# Nanobody substitutions against an RNase H superfamily protein

The target was an RNase H superfamily protein from Murimonas intestini.

Target sequence: MITNGTGGVFVKKVKIYLESNVKSTRPIDGWCGYVIEAQVVRGGEVIDKTKEGFCFLKGRTANQMILEALWMALERFQKPSDITVFTDNIHISNSLHEGWPQRWQANGWRNTAGKQVKNSYLWQKVNEKMQPHLVHVEYTKCHPYKLWMQKEIQDRKKALSNENGCA

Starting nanobody, numbered sequentially along the chain: EVQLVESGGGLVQPGGSLRLSCAASGFTFSYYAMSWVRQAPGKGLEWVSYIYSSGDDGNYADSVKGRFTISRDNSKNTLYLQMNSLRAEDTASYYCARLNNYGRGGFVWGQGTLVTVSS

Co-folded model of the target and the binder:
């Protein structure tokens, strides 16, 4: 008999850290990024390996930037995994923690007033890519990669401005 | 009630083929990714394959890549696993699973169907 919810033999624990320099509820241009961290065995030792990505996006709110970063991170996965998502975005954190995307999917992506869920297109893309994984979320303002990610975003913003510097 | 019922297992010679089916009921099948997982006698669970709810892409464990094909028919609420070039090490009970993307909810499992690959 297979026990429900305990597929740990075939799934690996993975952490995803999300960041953005867009903190506005209004759409503005900016950057988002992710770090994927997993432990691998190399030469008998357990070591941390990371993959990361950063993207410039036009006309996004803070919530949309974090959803885009999460979607891009999930695109990097090929196996079912046990994922913990770390973010300082309270709305995304609460939505994932409370299981709202599953409820929205079951209700045709409409809220309790019968209207289309805000950002439903992005939520649908994210929810689809989460499907093979066990997904947990932790709200946090601090994590090991935060300062590095902020610096990477700033450096990329500076490099982009230099390449396009005539406007 | 959510139900997953596997079928199509049996005894087959090495190099042979089998097609497993999983009939799903009690939920909106087209909303969920589905997976095949197997357990060889005396061994732990091994992930075999999963397919997204849309049916567009299959993903496979290295041990079965190129030999097994996962597919689904959302109009029939059915998941499939086509297994070709079977080997003795493919002998296992094969389980259909509905994947759940929230850690506290867990996966929903079928009862399994036995595949035996032997001369």
């Amino acid at each position: 008999m297979i026990t429900n919810g305990t597929g740990g033999v075939f799934v690996k624990k993975v952490k995803i850290y999300l960041e953005s320099n867009v903190k506005s509820t209004r759409p503005i241009d900016g950057w988002c990024g992710y770090v994927i961290e997993a432990q691998v065995v190399r030469g008998g030792e357990v070591i941390d390996k990371t993959k990361e990505g950063f993207c410039f996006l036009k006309g996004r709110t803070a919530n949309q930037m974090i959803l885009e970063a999460l979607w891009m991170a999930l695109e990097r996965f090929q196996k079912p995994s046990d994922i913990t998502v770390f973010t300082d975005n309270i709305h995304i954190s609460n939505s994932l923690h409370e299981g709202w995307p599953q409820r929205w999917q079951a209700n045709g992506w409409r809220n309790t007033a019968g209207k289309q869920v805000k950002n439903s297109y992005l939520w649908q893309k994210v929810n689809e890519k989460m499907q093979p994984h066990l997904v947990h979320v932790e709200y946090t303002k601090c994590h090991p990669y935060k300062l590095w990610m902020q610096k990477e975003i700033q450096d990329r913003k500076k490099a982009l401005s230099n390449e396009n510097g005539c406007a | 009630e959510v139900q997953l019922v596997e079928s199509g297992g049996g005894l087959v010679q090495p190099g042979g083929s089998l097609r497993l089916s999983c009939a799903a009921s009690g939920f909106t099948f087209s909303y969920y990714a589905m997976s095949w997982v197997r357990q060889a006698p005396g061994k732990g669970l091994e992930w075999v394959s999963y397919i997204y709810s849309s049916g567009d892409d299959g993903n496979y464990a290295d041990s079965v890549k190129g030999r097994f094909t996962i597919s689904r028919d959302n109009s029939k609420n059915t998941l499939y696993l086509q297994m070709n070039s079977l080997r003795a090490e493919d002998t296992a009970s094969y389980y259909c699973a509905r994947l759940n993307n929230y850690g506290r909810g867990g996966f929903v499992w079928g009862q399994g169907t036995l595949v035996t690959v032997s001369s």

All the structures here were computed rather than measured, so take every effect on binding as a prediction.

## 1. S54D+N100Y

We began with two binder loop residues: S54 in CDR2, which grazed target E128, and N100 in CDR3, which brushed target Q102, H133 and L134. With S54D+N100Y, predicted affinity was far lower, and no reliable binding arrangement emerged. An aspartate near a glutamate could cause repulsion, and a tyrosine could crowd CDR3, but we could not separate the two effects.

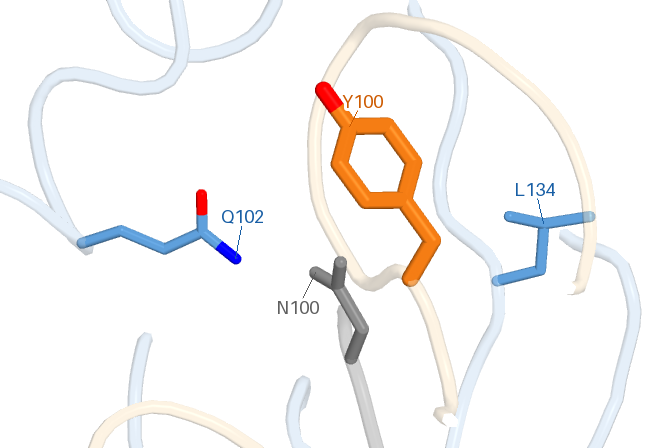
N100Y is shown with target Q102 and L134, with the old side chain gray, the new one orange and target residues blue. Here and below, any dashes link polar atoms that lie close in one sampled model; some don't hold up in repeat predictions, and the text doesn't count them.

## 2. A33G

Next, A33G removed the methyl group from a CDR1 alanine resting on target Q131. Predicted affinity was essentially unchanged, so the starting design remained our reference. Glycine hardly reached Q131, while binder L99 picked up target H133. Small adjustments like this may have covered the loss.

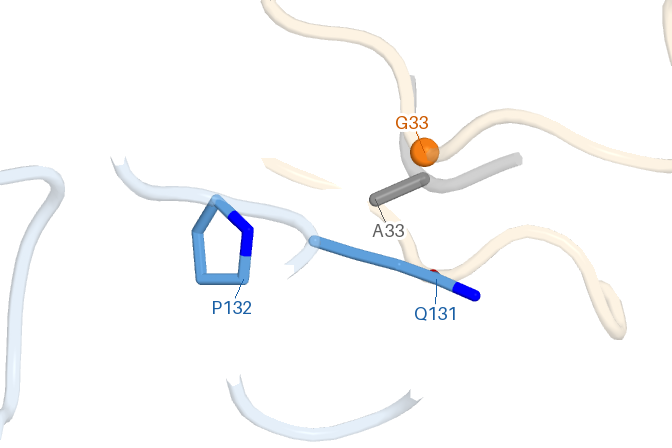
A33G is shown with target Q131 and P132.

## 3. Y52D

Binder Y52, in CDR2, lay against target E128, K129 and P132. Y52D was predicted to diminish binding sharply, leaving the nanobody without a dependable placement. Why? Aspartate probably could not replace the broad packing surface of the ring, and it would bring negative charge close to E128.

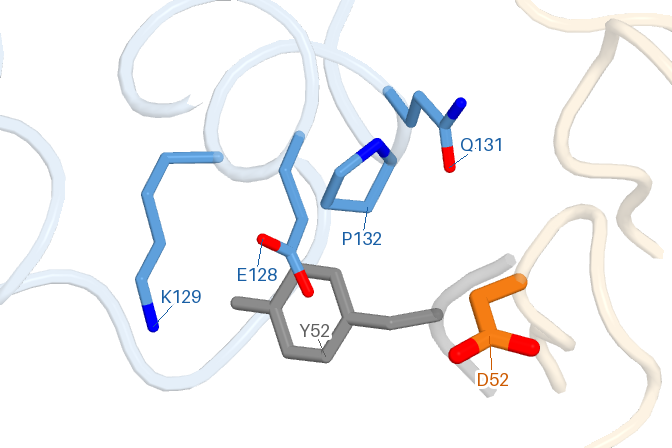
Y52D is shown with target E128, K129, Q131 and P132.

## 4. S54Y+N101V

This candidate paired S54Y, at the serine grazing target E128, with N101V in CDR3. Binder N101 had packed on target M130 and Q131 and formed hydrogen bonds to N127 and the V135 backbone. Predicted affinity was higher, and the pair became the reference.

In a shifted pose, binder Y54 lay on target E128, while V101 gave up those hydrogen bonds and nestled against target M130, Q131 and V135. Added nonpolar packing plausibly helped, though neither substitution could claim the gain alone.

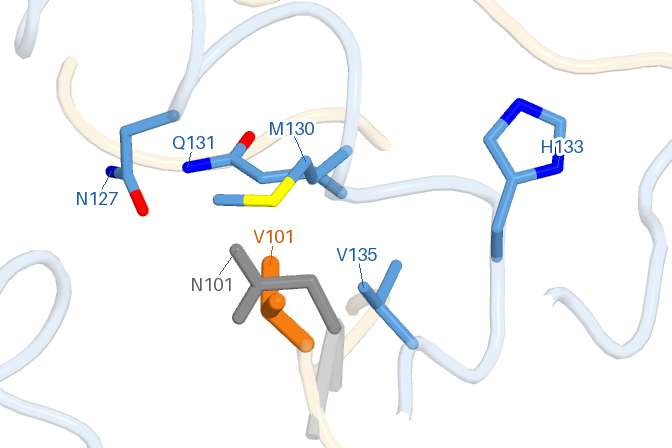
N101V is shown with target N127, M130, Q131, H133 and V135.

## 5. L99F

L99F enlarged a CDR3 leucine sitting against target Q131 and P132. The result was much lower predicted affinity. Phenylalanine kept P132 but traded Q131 for P80, the nanobody moved, and binder Y50 lost its hold on target Q78. The rigid ring may have been too bulky for this spot.

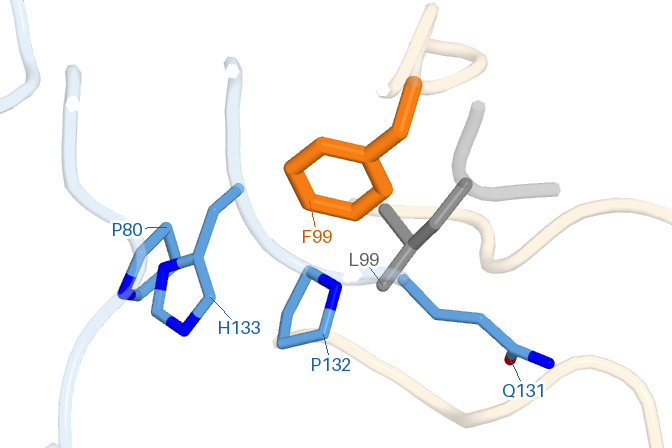
L99F is shown with target P80, Q131, P132 and H133.

## 6. D56S

Binder D56, in CDR2, had no persistent contact with the target. Replacing it with serine was predicted to diminish binding. Serine made no lasting contact either, but the pose changed, and the backbones of binder Y31 and A33 lost hydrogen bonds to target Q131. Local contacts did not explain this; an indirect effect on loop shape or charge was possible.

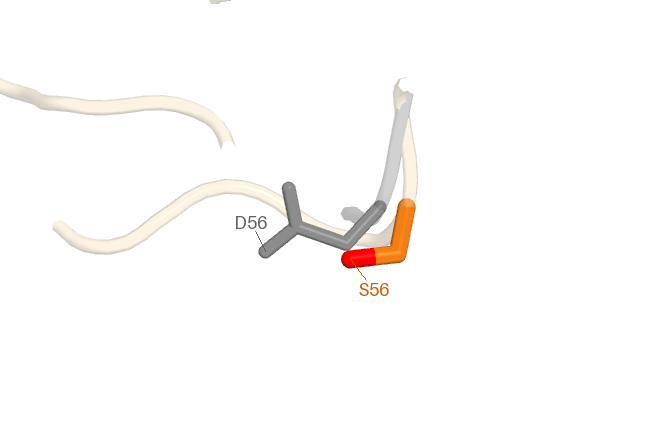
D56S is shown with the old binder laid onto the new pose and no target residue close enough to draw.

## 7. Y31P+G105R

In CDR1, binder Y31 packed on target Q105, and its backbone hydrogen-bonded to Q105 and Q131. In CDR3, G105 skimmed target I2. Y31P+G105R gave lower predicted affinity. Proline kept only the bond to Q105, and arginine merely brushed target I2 and T3. Losing the tyrosine ring and constraining the backbone may have hurt, although the arginine could also have contributed.

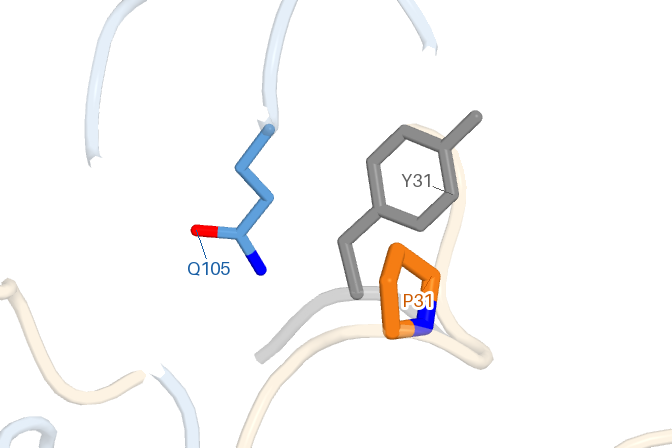
Y31P is shown with target Q105.

## 8. D56S+G103S

Here D56S, at the aspartate without steady contacts, joined G103S, at a CDR3 glycine lightly touching target N4, G5 and L134. Predicted affinity was lower than for the reference. Binder S56 still found no partner, and S103 only grazed target L134. The pose shifted and shed the same Q131 hydrogen bonds as with D56S alone, so that substitution might have accounted for the decline.

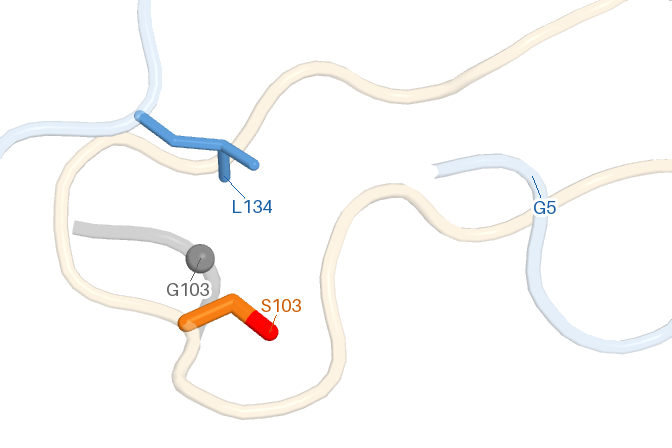
G103S is shown with target G5 and L134.

## 9. Y102L+G105A

Staying in CDR3, Y102L+G105A replaced a tyrosine then resting on target V135 and the glycine skimming target I2. Predicted affinity held about level, and we kept the reference. Leucine settled against target G99, while alanine had no stable contact. Position 102 apparently could manage without an aromatic ring, at least in this pairing.

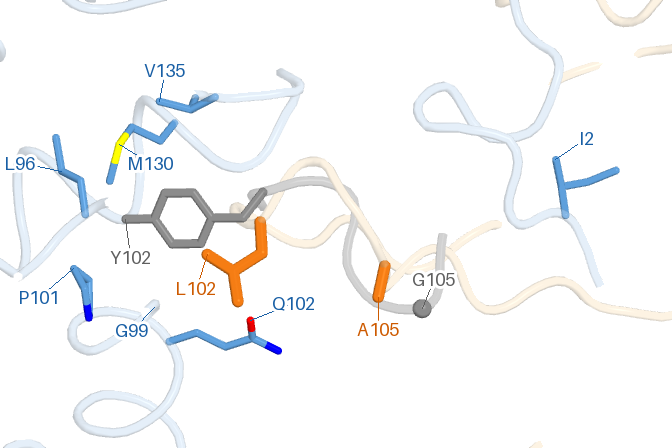
Y102L+G105A is shown with target I2, L96, G99, P101, Q102, M130 and V135.

## 10. G105T+F107I

G105T changed that same glycine near target I2. Alongside it, F107I replaced a CDR3 phenylalanine that packed on target T6 and shared a backbone hydrogen bond with T3. Together they were predicted to boost binding, and both were carried forward.

The nanobody repositioned, with I107 against target F10 and T105 making no sustained contact. Framework W47 gained a backbone hydrogen bond with target G8 and packing on V11. A better fit to the target's N-terminal stretch seemed a likely reason, whichever substitution produced it.

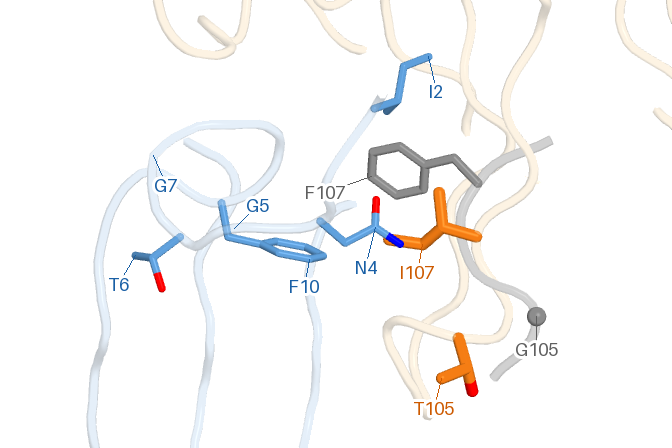
G105T+F107I is shown with target I2, N4, G5, T6, G7 and F10.

## 11. Y31L

In this reference, binder Y31 leaned on target A106. With Y31L, predicted affinity was far lower. Leucine touched both Q105 and A106, so local contact survived. Farther away, however, binder W47 lost target G8 and V11, and Y50 lost its hydrogen bond to target Q78. The tyrosine may have helped orient the whole nanobody.

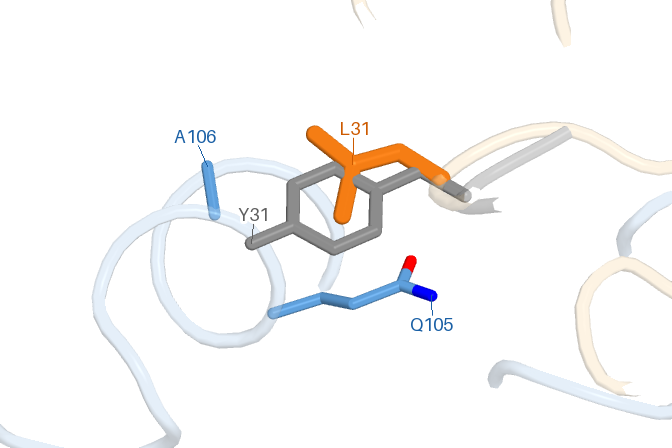
Y31L is shown with target Q105 and A106.

## 12. V101L

Binder V101 sat against target M130, Q131 and V135, and now also shared a backbone hydrogen bond with V135. V101L added a single carbon and was predicted to diminish binding severely. No trustworthy pose was found. Both residues are hydrophobic, so the likely issue was shape, with leucine reaching too far into a tight space.

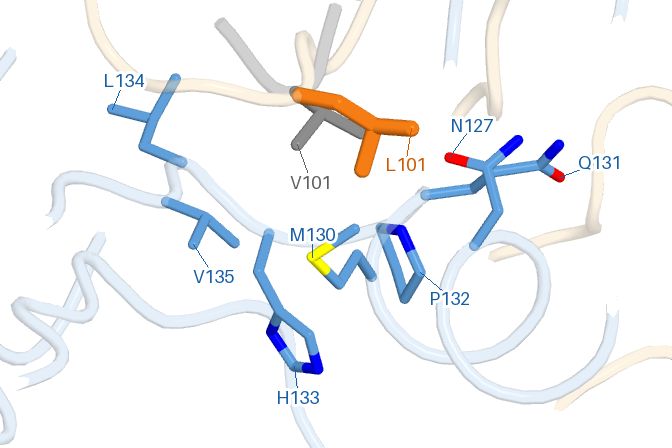
V101L is shown with target N127, M130, Q131, P132, H133, L134 and V135.

## 13. V101R+R104N

V101R replaced that valine beside target M130 and V135, while R104N replaced a CDR3 arginine that packed on target L134 and formed a salt bridge with D82. Much lower predicted affinity followed, with no settled orientation. Either substitution could have been responsible: one put a long, charged chain at a compact site, and the other removed the charge that paired with D82.

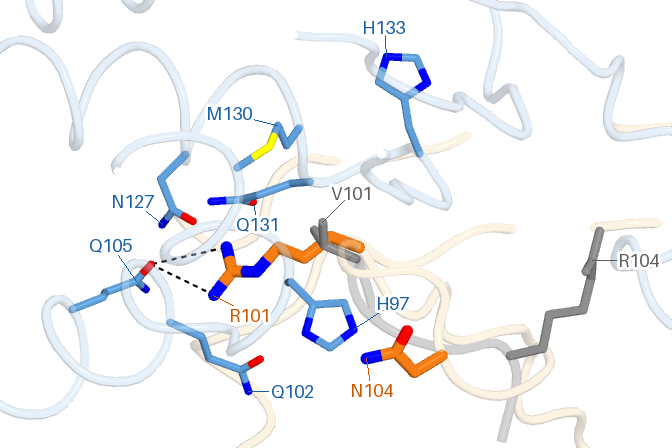
V101R+R104N is shown with target H97, Q102, Q105, N127, M130, Q131 and H133.

## 14. A33I+V101N

Binder A33 and V101 both touched target Q131, with the valine also contacting M130 and V135. A33I+V101N enlarged the first and restored the original asparagine at the second. This was predicted to diminish binding greatly, and the complex could not be modelled with confidence. Asparagine had been accommodated in the starting design, so crowding by isoleucine, or a poorer asparagine fit in this background, were both plausible.

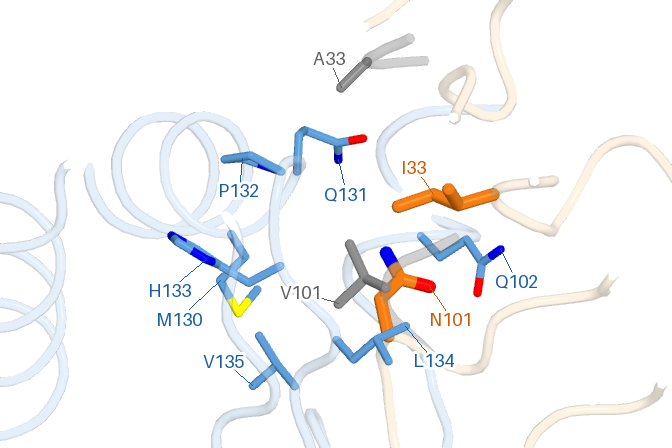
A33I+V101N is shown with target Q102, M130, Q131, P132, H133, L134 and V135.

## 15. A33G+S53D

A33G trimmed the alanine on target Q131, and S53D replaced a CDR2 serine that hydrogen-bonded to Q131 through both backbone and side chain. Predicted affinity was far lower, and the binding mode was unresolved. Since A33G alone had made little difference in the starting design, suspicion fell on the aspartate, which cannot donate a hydrogen bond as serine's hydroxyl does.

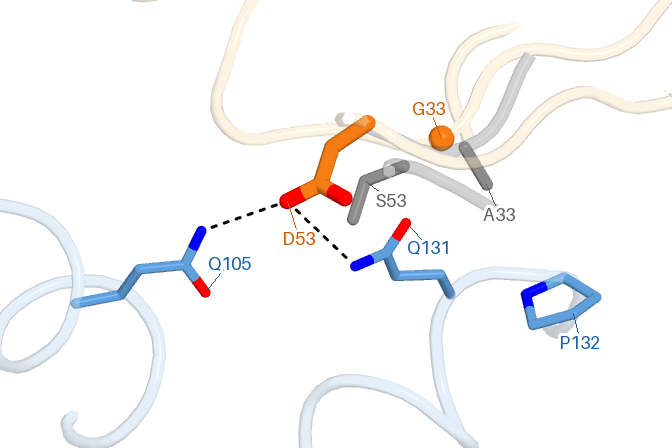
A33G+S53D is shown with target Q105, Q131 and P132.

## 16. V101N+I107F

V101N+I107F restored two starting residues, replacing the valine against target M130, Q131 and V135 and the isoleucine on target F10. The pair was predicted to diminish binding substantially. In an altered pose, asparagine only grazed target H133 and V135, phenylalanine moved to H133 and L134, and binder W47 lost target G8 and V11. The two branched side chains may have jointly supported the reference arrangement.

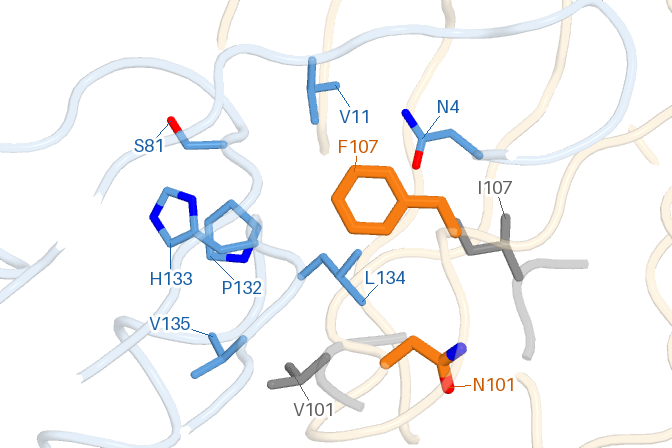
V101N+I107F is shown with target N4, V11, S81, P132, H133, L134 and V135.

## 17. S53N+I107L

S53N lengthened the serine bonded to target Q131, and I107L moved the branch point of the side chain touching target F10. Predicted affinity came out much lower, without a convincing pose. Both substitutions kept the general chemistry, which suggested that geometry mattered at one or both sites.

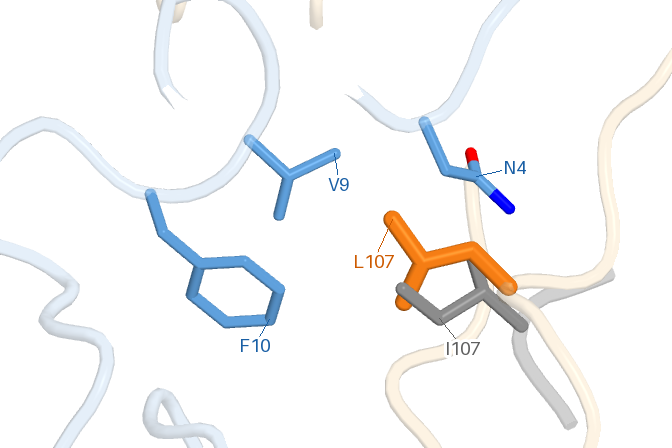
I107L is shown with target N4, V9 and F10, with the variant laid onto the earlier design's pose.

## 18. G103S

Binder G103 made only glancing contact with target L134. This time G103S came alone, and it was predicted to boost binding, giving us a new reference. Serine still just brushed L134, and binder N100 lost a hydrogen bond to target Q102, so the contacts did not explain the gain. Serine may have steadied the loop. Its earlier appearance had included D56S and a different background.

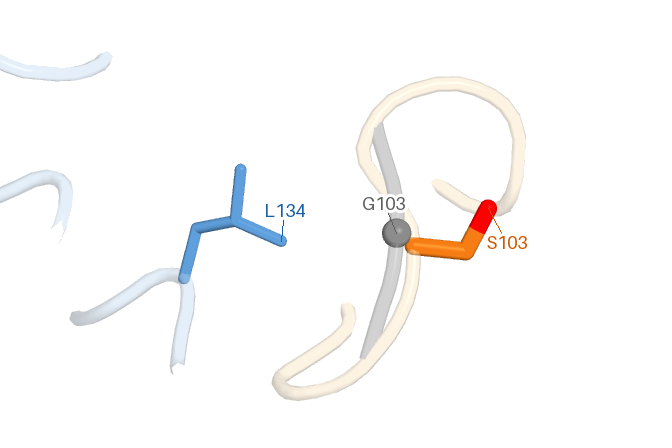
G103S is shown with target L134.

## What the predictions favored

The best design carried S54Y+N101V+G103S+G105T+F107I. Its modelled interface was confident, and its predicted affinity was far higher than at the start.

Final sequence: EVQLVESGGGLVQPGGSLRLSCAASGFTFSYYAMSWVRQAPGKGLEWVSYIYSYGDDGNYADSVKGRFTISRDNSKNTLYLQMNSLRAEDTASYYCARLNVYSRTGIVWGQGTLVTVSS

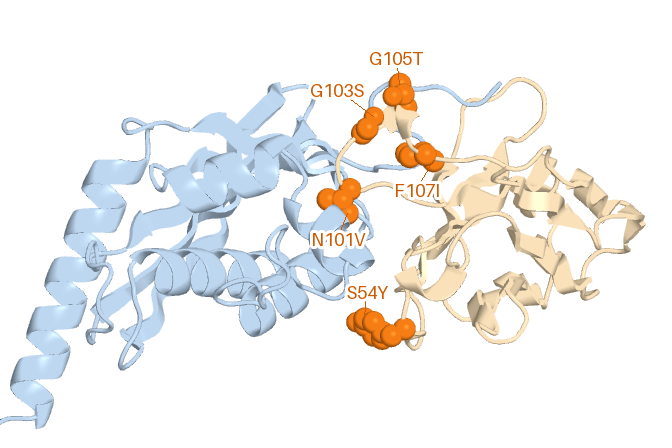
The final complex is shown with the target pale blue, the binder pale orange and side chains that differ from the start as orange spheres.

So what did this target want? Around target E128 to V135, the predictions favored close shape matching: binder tyrosines at 52 and 54 for broad packing, a small serine at 53 to hydrogen-bond with Q131, leucine at 99 against P132, and a compact valine at 101. Binder Y31 on target Q105 was also worth keeping.

Elsewhere, the favored design set binder I107 against target F10 and paired R104 with target D82. Binder W47 and Y50 covered target K79 and P80, with W47 also holding the N-terminal stretch and D62 forming a salt bridge with K79. Binder positions 102 and 105 looked more permissive, while D56 and S103 were preferred despite little or no contact.

The predictions argued against extra bulk at binder positions 99 and 101, aspartate at 52 and probably 53, and leucine in place of Y31. Even a substitution that kept the same chemistry needed the right shape.